The target, bile acid 7-alpha dehydratase from Lachnospiraceae, posed a problem of mixed chemistry. At this site, strands bearing aromatic and aliphatic side chains lay beside loops rich in polar groups, so a binder had to cover nonpolar surface while compensating for any water displaced from those groups.

Target sequence: MNIPADKQIMDLAKEVLTFAGHDYTPEQLKEIPKILATKNKYWWCVDMQLWDMMPEVYVEPFTFYSNGHKVPVKDIADQVKRASTVCDDSMVPIHMGHNPIVQFTGEKTARVLTRLNDYHTYNDDDSTYEGWGFYVDDFVKCEDDVWRIRTLRLTYRKILGALRTQG

Starting minibinder, 84 residues: MEDFDLDDPEDRRRYRRARRRRLKQRIEDQYLRINRQISELDEDDPEYERKAQMLQKLMDLWHRAYHGRDLDEIEEKFEELLRQ

In silico complex, binder last:
């Protein structure tokens, strides 16, 4: 399936590309590795099926957008349950994020653009699912100095194969 | 309609493949149609949540049809969504 680019998501991505760059303050440069650590932890939690750890990457109120539309997710626990239902022990999930760009949108807020290639193979027949797309995520620096995902915006441009379960 | 001899095992396999391909394409077309419609709505529009849930259901049916499992159930559920 080829999915047309959502205009609202593309406008957010263009904003990141416009305002993120070489003008980071020394303080901001110290924060970038912390933001990316949380984003990488998000992917590793899925791939290693660390469902007890996965809630740590999010902050309430949490919102999820899929291909430009809001997904009716109740809370962080519901989001983690959806992920664990899709990426269960019948498959090998592999999520690879690339080329992160960080825009600081406030003192304790940031927007992060990352590329995604996700790959899944089912244990019983080697059938596959492959997604090609990107994230435009909103992060908040919490009171414990940990950056967490407030808004997850996943956009697929190309889907090859299929998942057996869509949480 | 289609020229299949369903007493012939090879024609039964061809019929199932053709049916799966048509169903998958119909689901994909409807998903993309609803996706365009929701992009024109504000999130506070009463129709937004209904269309968002429909997109989730259509994506699930698309994945299931791709695998070719339970085509009768998938088609029934798809036709139900079209009536909304």
């Amino acid at each position: 399936m080829n999915i047309p680019a959502d205009k609202q998501i593309m406008d957010l991505a263009k904003e990141v590309l416009t305002f993120a760059g070489h003008d980071y303050t020394p303080e901001q440069l110290k924060e970038i590795p912390k933001i990316l650590a949380t984003k990488n932890k998000y992917w590793w939690c899925v791939d290693m099926q660390l469902w007890d750890m996965m809630p740590e990457v999010y902050v309430e109120p949490f919102t999820f957008y899929s291909n430009g539309h809001k997904v009716p997710v109740k809370d962080i626990a519901d989001q983690v349950k959806r992920a664990s239902t899709v990426c269960d022990d019948s498959m090998v999930p592999i999520h690879m994020g690339h080329n992160p760009i960080v825009q600081f949108t406030g003192e304790k807020t940031a927007r992060v653009l990352t590329r995604l290639n996700d790959y899944h193979t089912y244990n019983d027949d080697d059938s596959t699912y492959e997604g090609w797309g990107f994230y435009v995520d909103d992060f908040v620096k919490c009171e414990d100095d940990v950056w967490r995902i407030r808004t997850l915006r996943l956009t697929y441009r190309k889907i090859l194969g299929a998942l057996r379960t869509q949480g | 309609m289609e020229d299949f001899d369903l007493d012939d095992p090879e024609d039964r396999r061809r019929y199932r493949r053709a049916r799966r391909r048509r169903l998958k394409q119909r689901i994909e077309d409807q998903y993309l149609r609803i996706n365009r419609q929701i992009s024109e709505l504000d999130e506070d529009d009463p129709e937004y949540e209904r269309k968002a849930q429909m997109l989730q259901k259509l994506m699930d049916l698309w994945h299931r049809a791709y695998h070719g499992r339970d085509l009768d159930e998938i088609e029934e559920k798809f036709e139900e969504l079209l009536r909304q």

None of these binders was made or assayed; all structures and outcomes were computed.

## Variant 1: Glu28Pro/Arg69Glu

Binder Glu28, in helix 1, rested against target Met1, while the binder's loop residue Arg69 had no steady partner. The variant ranked worse than the starting design. It could not be placed reliably, perhaps because proline disrupted the helix.

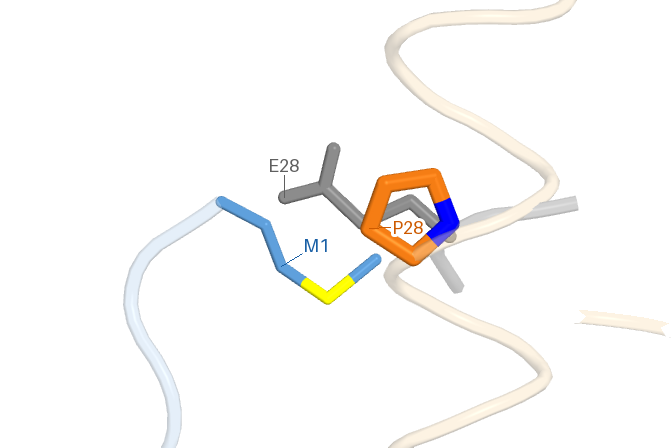
Glu28Pro overlaid on the earlier pose near target Met1, with the old side chain gray, the new one orange and target residues blue. Only one of the repeated predictions is pictured each time, with dashes for its possible hydrogen bonds; a bond that most other predictions lack is treated as absent in the text.

## Variant 2: Ile38Lys/His67Tyr/Arg69Val

Binder Ile38 touched target His69, and Arg69 was free. Binder His67 met target Ala162 and Arg164 and hydrogen-bonded to the Leu163 backbone. The predicted effect was negative, leaving the start as the running best. With the binding geometry uncertain, contacts offered no explanation.

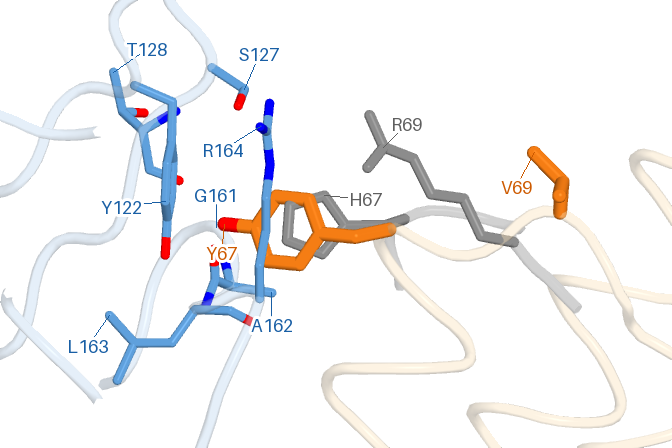
His67Tyr/Arg69Val overlaid on the earlier pose near target Ala162, Leu163 and Arg164.

## Variant 3: Asp60Trp/His63Ile/Asp70Pro

In binder helix 2, Asp60 grazed target Gln166, while His63 lay against target Tyr129 and Ala162 and hydrogen-bonded to Gln166 and the Leu163 backbone. Binder Asp70 had no lasting contact. This variant was a far better predicted binder and became the running best.

Trp60 now covered target Val86 and Tyr129, Ile63 met target Tyr129 and Ile159, and Pro70 stayed free. The binder shifted, bringing its Tyr31 and Leu32 onto target Ile3 and Pro4 and releasing its His67 from target Leu163 and Arg164. Burial of nonpolar surface probably drove the gain, although no edit was isolated.

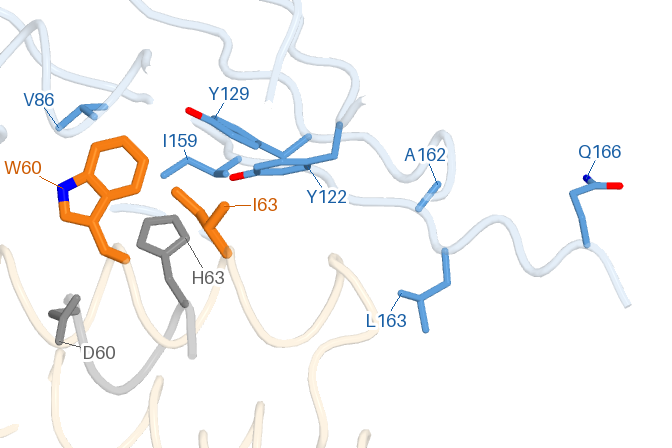
His63Ile/Asp60Trp with target Val86, Tyr129 and Ile159.

## Variant 4: Glu28Asp/Tyr48Phe/Glu49Gln

Binder Glu28 touched target Met1 and hydrogen-bonded to the Asn2 backbone. Binder Tyr48 lay along target His69 and Lys70, bonding to the latter's backbone, and Glu49 met target Pro72. The variant ranked far worse, and no dependable pose emerged. Shortening the acid and removing the hydroxyl may have broken those backbone bonds.

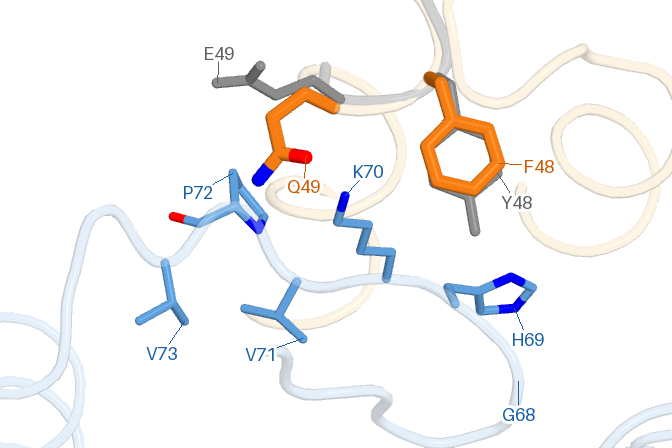
Tyr48Phe/Glu49Gln overlaid on the earlier pose near target His69, Lys70 and Pro72.

## Variant 5: Arg20Asn/Ile38Val

Binder Arg20 and Ile38 contacted target Leu163 and His69, respectively. Predicted binding was essentially unchanged, and the edits were not kept. Val38 still reached His69 while Asn20 only brushed Leu163, suggesting that neither larger side chain was essential.

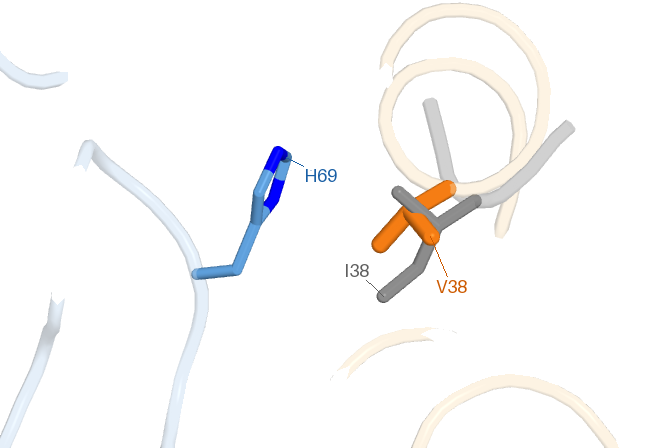
Ile38Val beside target His69.

## Variant 6: Ser39Lys/Gln56Glu

Binder Ser39 had no steady partner; Gln56 hydrogen-bonded to target Ser66 and touched Val71. The variant was predicted to bind more tightly and became the running best.

Lys39 formed a salt bridge with target Asp6. Glu56 kept the glutamine's contacts and added a hydrogen bond to target His69, which binder Asn35 and Ile38 released. The new charge pair, the stronger carboxylate acceptor or both could have been responsible.

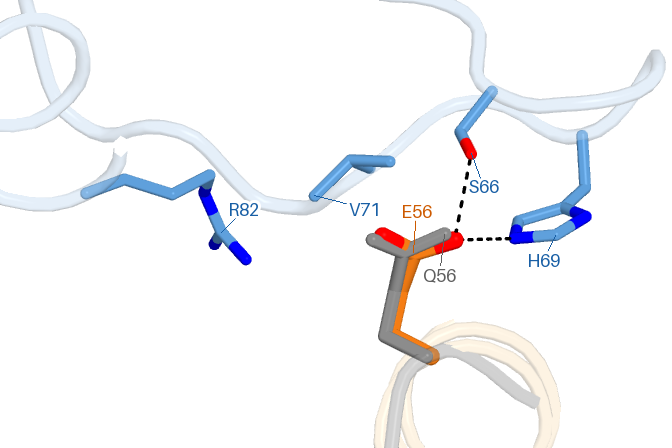
Gln56Glu with target Ser66, His69, Val71 and Arg82.

## Variant 7: Tyr48Glu/Trp60Met

Binder Tyr48 engaged target His69 and Lys70, and Trp60 covered target Val86 and Tyr129. The edits were predicted to destabilize the complex greatly. Neither replacement held a steady contact, and binder Lys39 and Glu43 lost target Asp6 and Tyr65. Flexible chains apparently could not substitute for broad rings at one or both positions.

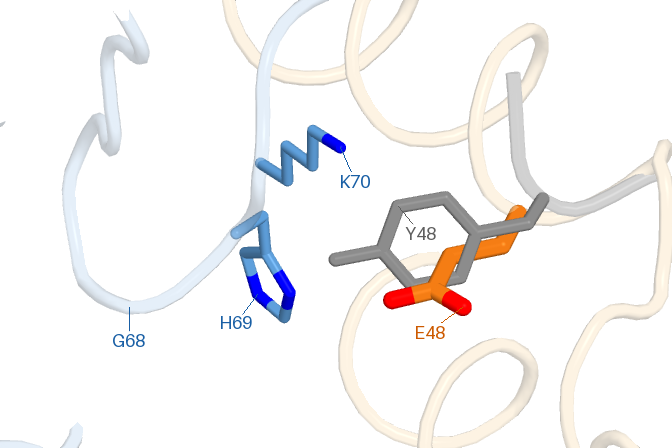
Tyr48Glu near target Gly68, His69 and Lys70.

## Variant 8: Ala52Phe/Glu56Lys

Binder Ala52 skimmed target His69, Lys70 and Pro72, while Glu56 bonded to target Ser66 and His69. The result was a much poorer predicted binder, with no trustworthy pose. Phenylalanine may have crowded the loop, and lysine could not have accepted hydrogen bonds as glutamate could.

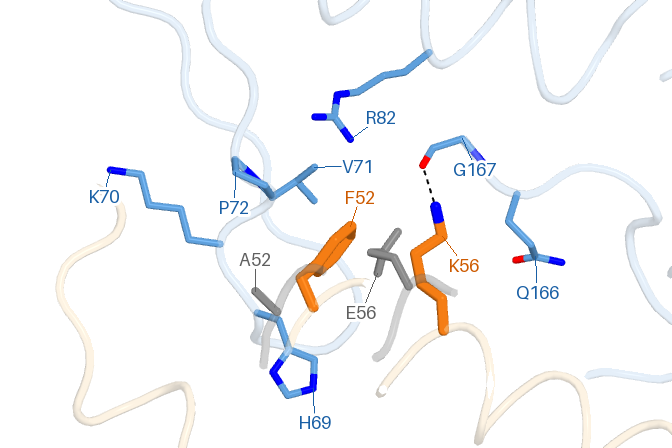
Ala52Phe/Glu56Lys with target His69, Lys70, Pro72 and Arg82.

## Variant 9: Glu28Gln/Met59Leu

Binder Glu28 held target Met1 and the Asn2 backbone, and Met59 leaned on target Ile159. This pair ranked worse. Gln28 kept Met1 but lost the backbone bond, Leu59 made only glancing contacts, and binder Ile63 slipped off Ile159. Either the missing bond or looser packing could have explained the decline.

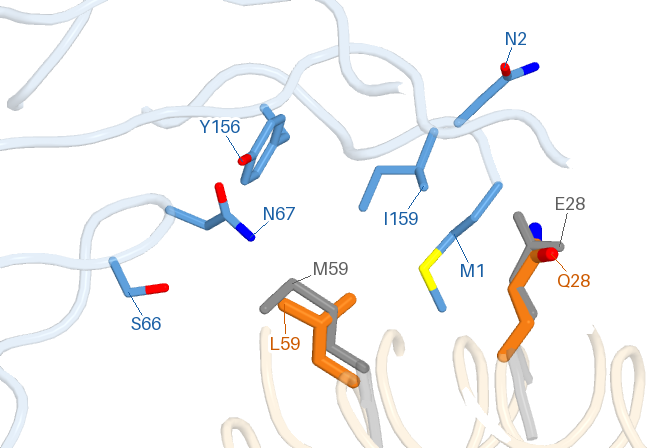
Met59Leu/Glu28Gln with target Met1, Asn2 and Ile159.

## Variant 10: Glu28Gln/Leu32Ala/Ala52Gly

Binder Glu28 bonded to target Asn2, Leu32 sat against target Pro4, and Ala52 bordered the target's His69 loop. The variant was predicted to bind more weakly. Gln28 again lacked the backbone bond, and Ala32 fell short of Pro4. These losses seemingly outweighed a new hydrogen bond from the Gly52 backbone to His69; glycine may also have loosened the helix.

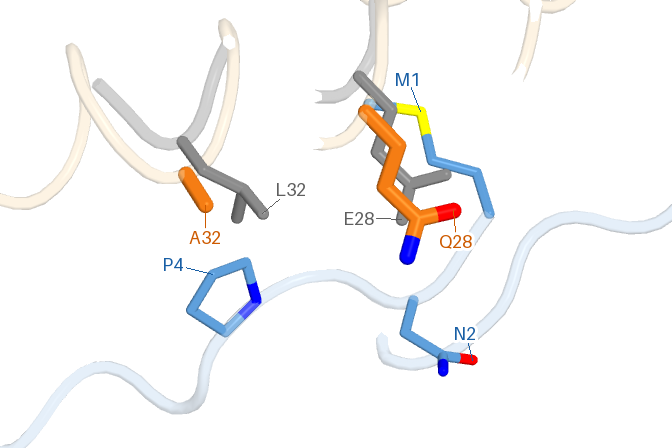
Glu28Gln/Leu32Ala with target Met1, Asn2 and Pro4.

## Variant 11: Arg20Lys/Ile38Leu/Glu56Asp

Binder Arg20 touched target Leu163, Ile38 grazed target His69, and Glu56 engaged target Ser66, His69 and Val71. Together the edits had a negative predicted effect. Lys20 and Leu38 packed against the same partners. Asp56 kept His69 and gained a salt bridge to target Arg82 but lost Ser66 and Val71, suggesting that reach mattered as well as charge.

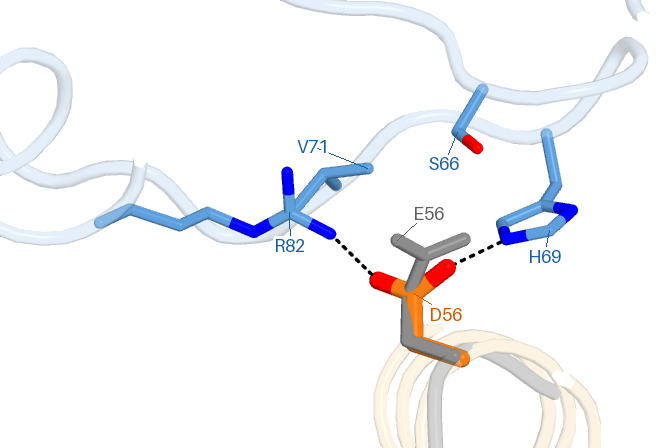
Glu56Asp with target Ser66, His69, Val71 and Arg82.

## Variant 12: Glu56Tyr/His67Leu

Binder Glu56 bridged target Ser66 and His69, while His67 touched target Tyr122 and hydrogen-bonded to Asp124. The variant was a poorer predicted binder. Tyr56 spread onto target Phe64 and Arg82, and Leu67 onto target Thr128, Tyr129 and Gly161. The original hydrogen bonds disappeared, as did the salt bridge from binder Lys39, and the added packing apparently did not compensate.

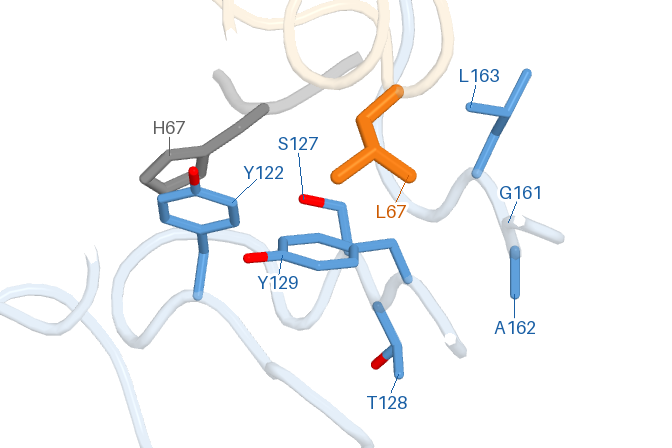
His67Leu near target Tyr122, Thr128 and Tyr129, with the old binder overlaid on the new pose.

## Variant 13: Arg16Leu/Arg21Lys

Neither arginine, both in binder helix 1, had a steady target partner. The variant ranked about the same and was not carried forward. Its new side chains also stayed off the target, which probably explained the neutral result.

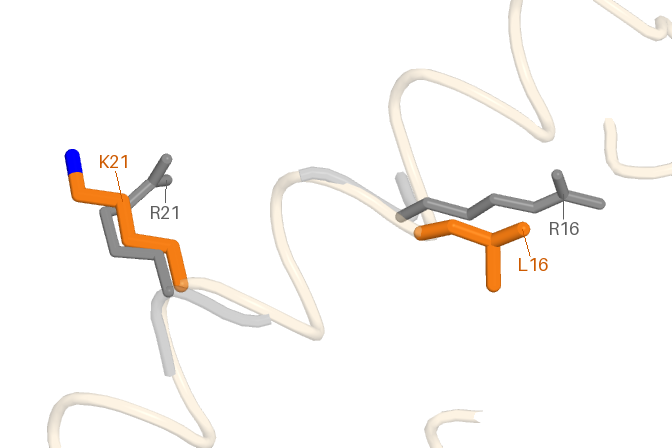
Arg16Leu/Arg21Lys, with no target residue near enough to draw.

## Variant 14: Asn35Arg/Trp62Tyr/Ile63Phe

Binder Asn35 brushed target Pro4, Trp62 covered target Met1 and Ile159, and Ile63 met target Tyr129 and Ile159. The predicted effect was roughly neutral, so the running best stood.

Arg35 bonded to the target backbone at Pro4 and Asn67. Tyr62 and Phe63 preserved the old packing and added hydrogen bonds, but binder Glu28, Tyr31 and Leu32 lost target Asn2, Ile3 and Pro4. Gains and losses plausibly cancelled.

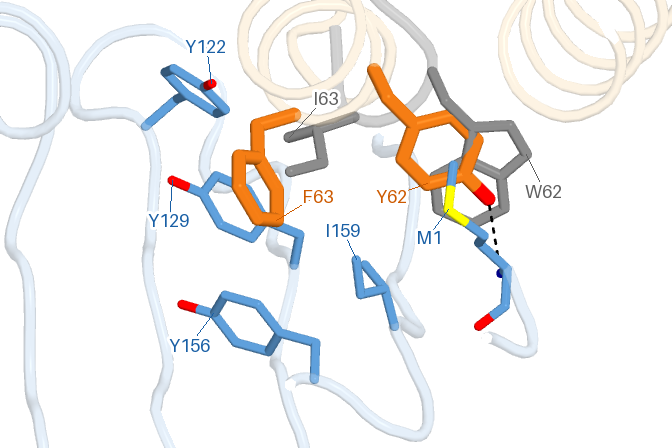
Ile63Phe/Trp62Tyr with target Met1, Tyr129, Tyr156 and Ile159.

## Variant 15: Tyr31Val/Trp62Phe/Gly68Glu

Binder Tyr31 lay on target Met1 and Ile3 and hydrogen-bonded to Asn67. Binder Trp62 covered target Met1 and Ile159, and the Gly68 backbone bonded to target Asp125. The variant was predicted to bind far more weakly, and its placement was uncertain. Smaller side chains may have uncovered Met1, or the binder's loop may have needed glycine's flexibility.

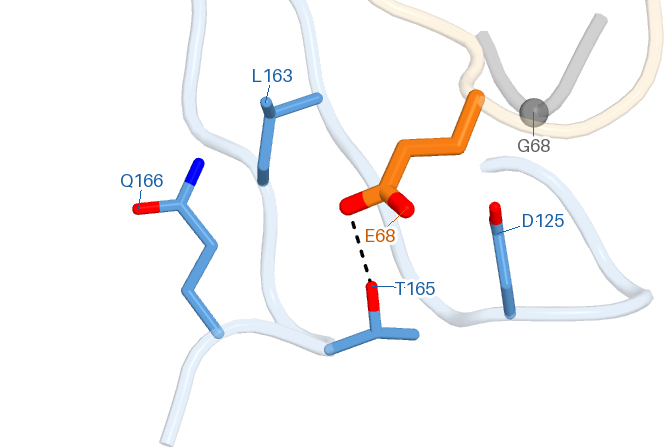
Gly68Glu near target Asp125, Leu163, Thr165 and Gln166.

## What the predictions favored

Variant 6 was best overall. Carrying Ser39Lys/Gln56Glu/Asp60Trp/His63Ile/Asp70Pro, it ranked far better than the start and had a confidently predicted interface.

Final sequence: MEDFDLDDPEDRRRYRRARRRRLKQRIEDQYLRINRQIKELDEDDPEYERKAQMLEKLMWLWIRAYHGRPLDEIEEKFEELLRQ

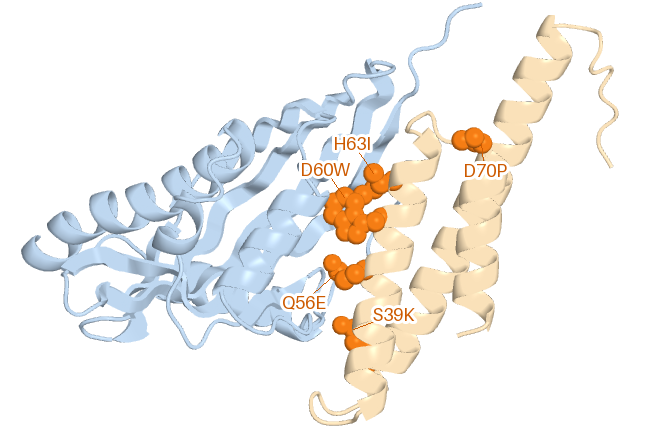
The final complex, with the target pale blue, the binder pale orange and side chains differing from the start as orange spheres.

The predictions favored a hydrophobic face on binder helix 2, with Met59, Trp60, Trp62 and Ile63 covering target Met1, Val86, Tyr129 and Ile159. Tyrosine at 62 and phenylalanine at 63 were tolerated in one combination. Binder Tyr31 and Tyr48 paired ring packing with hydrogen bonds to the target's loops, and Leu32 covered target Pro4.

Around that core, they favored polar groups of suitable length and charge: binder Glu28 at the target's Asn2 backbone, Glu56 between target Ser66 and His69, Lys39 opposite target Asp6, and His67 beside target Asp124. Binder positions 16, 20, 21 and 38 appeared more permissive.

The predictions argued against removing interface rings, replacing Glu28 or Glu56, and trading hydrogen bonds for bulk. Because every variant combined edits, these preferences for individual positions remained inferences.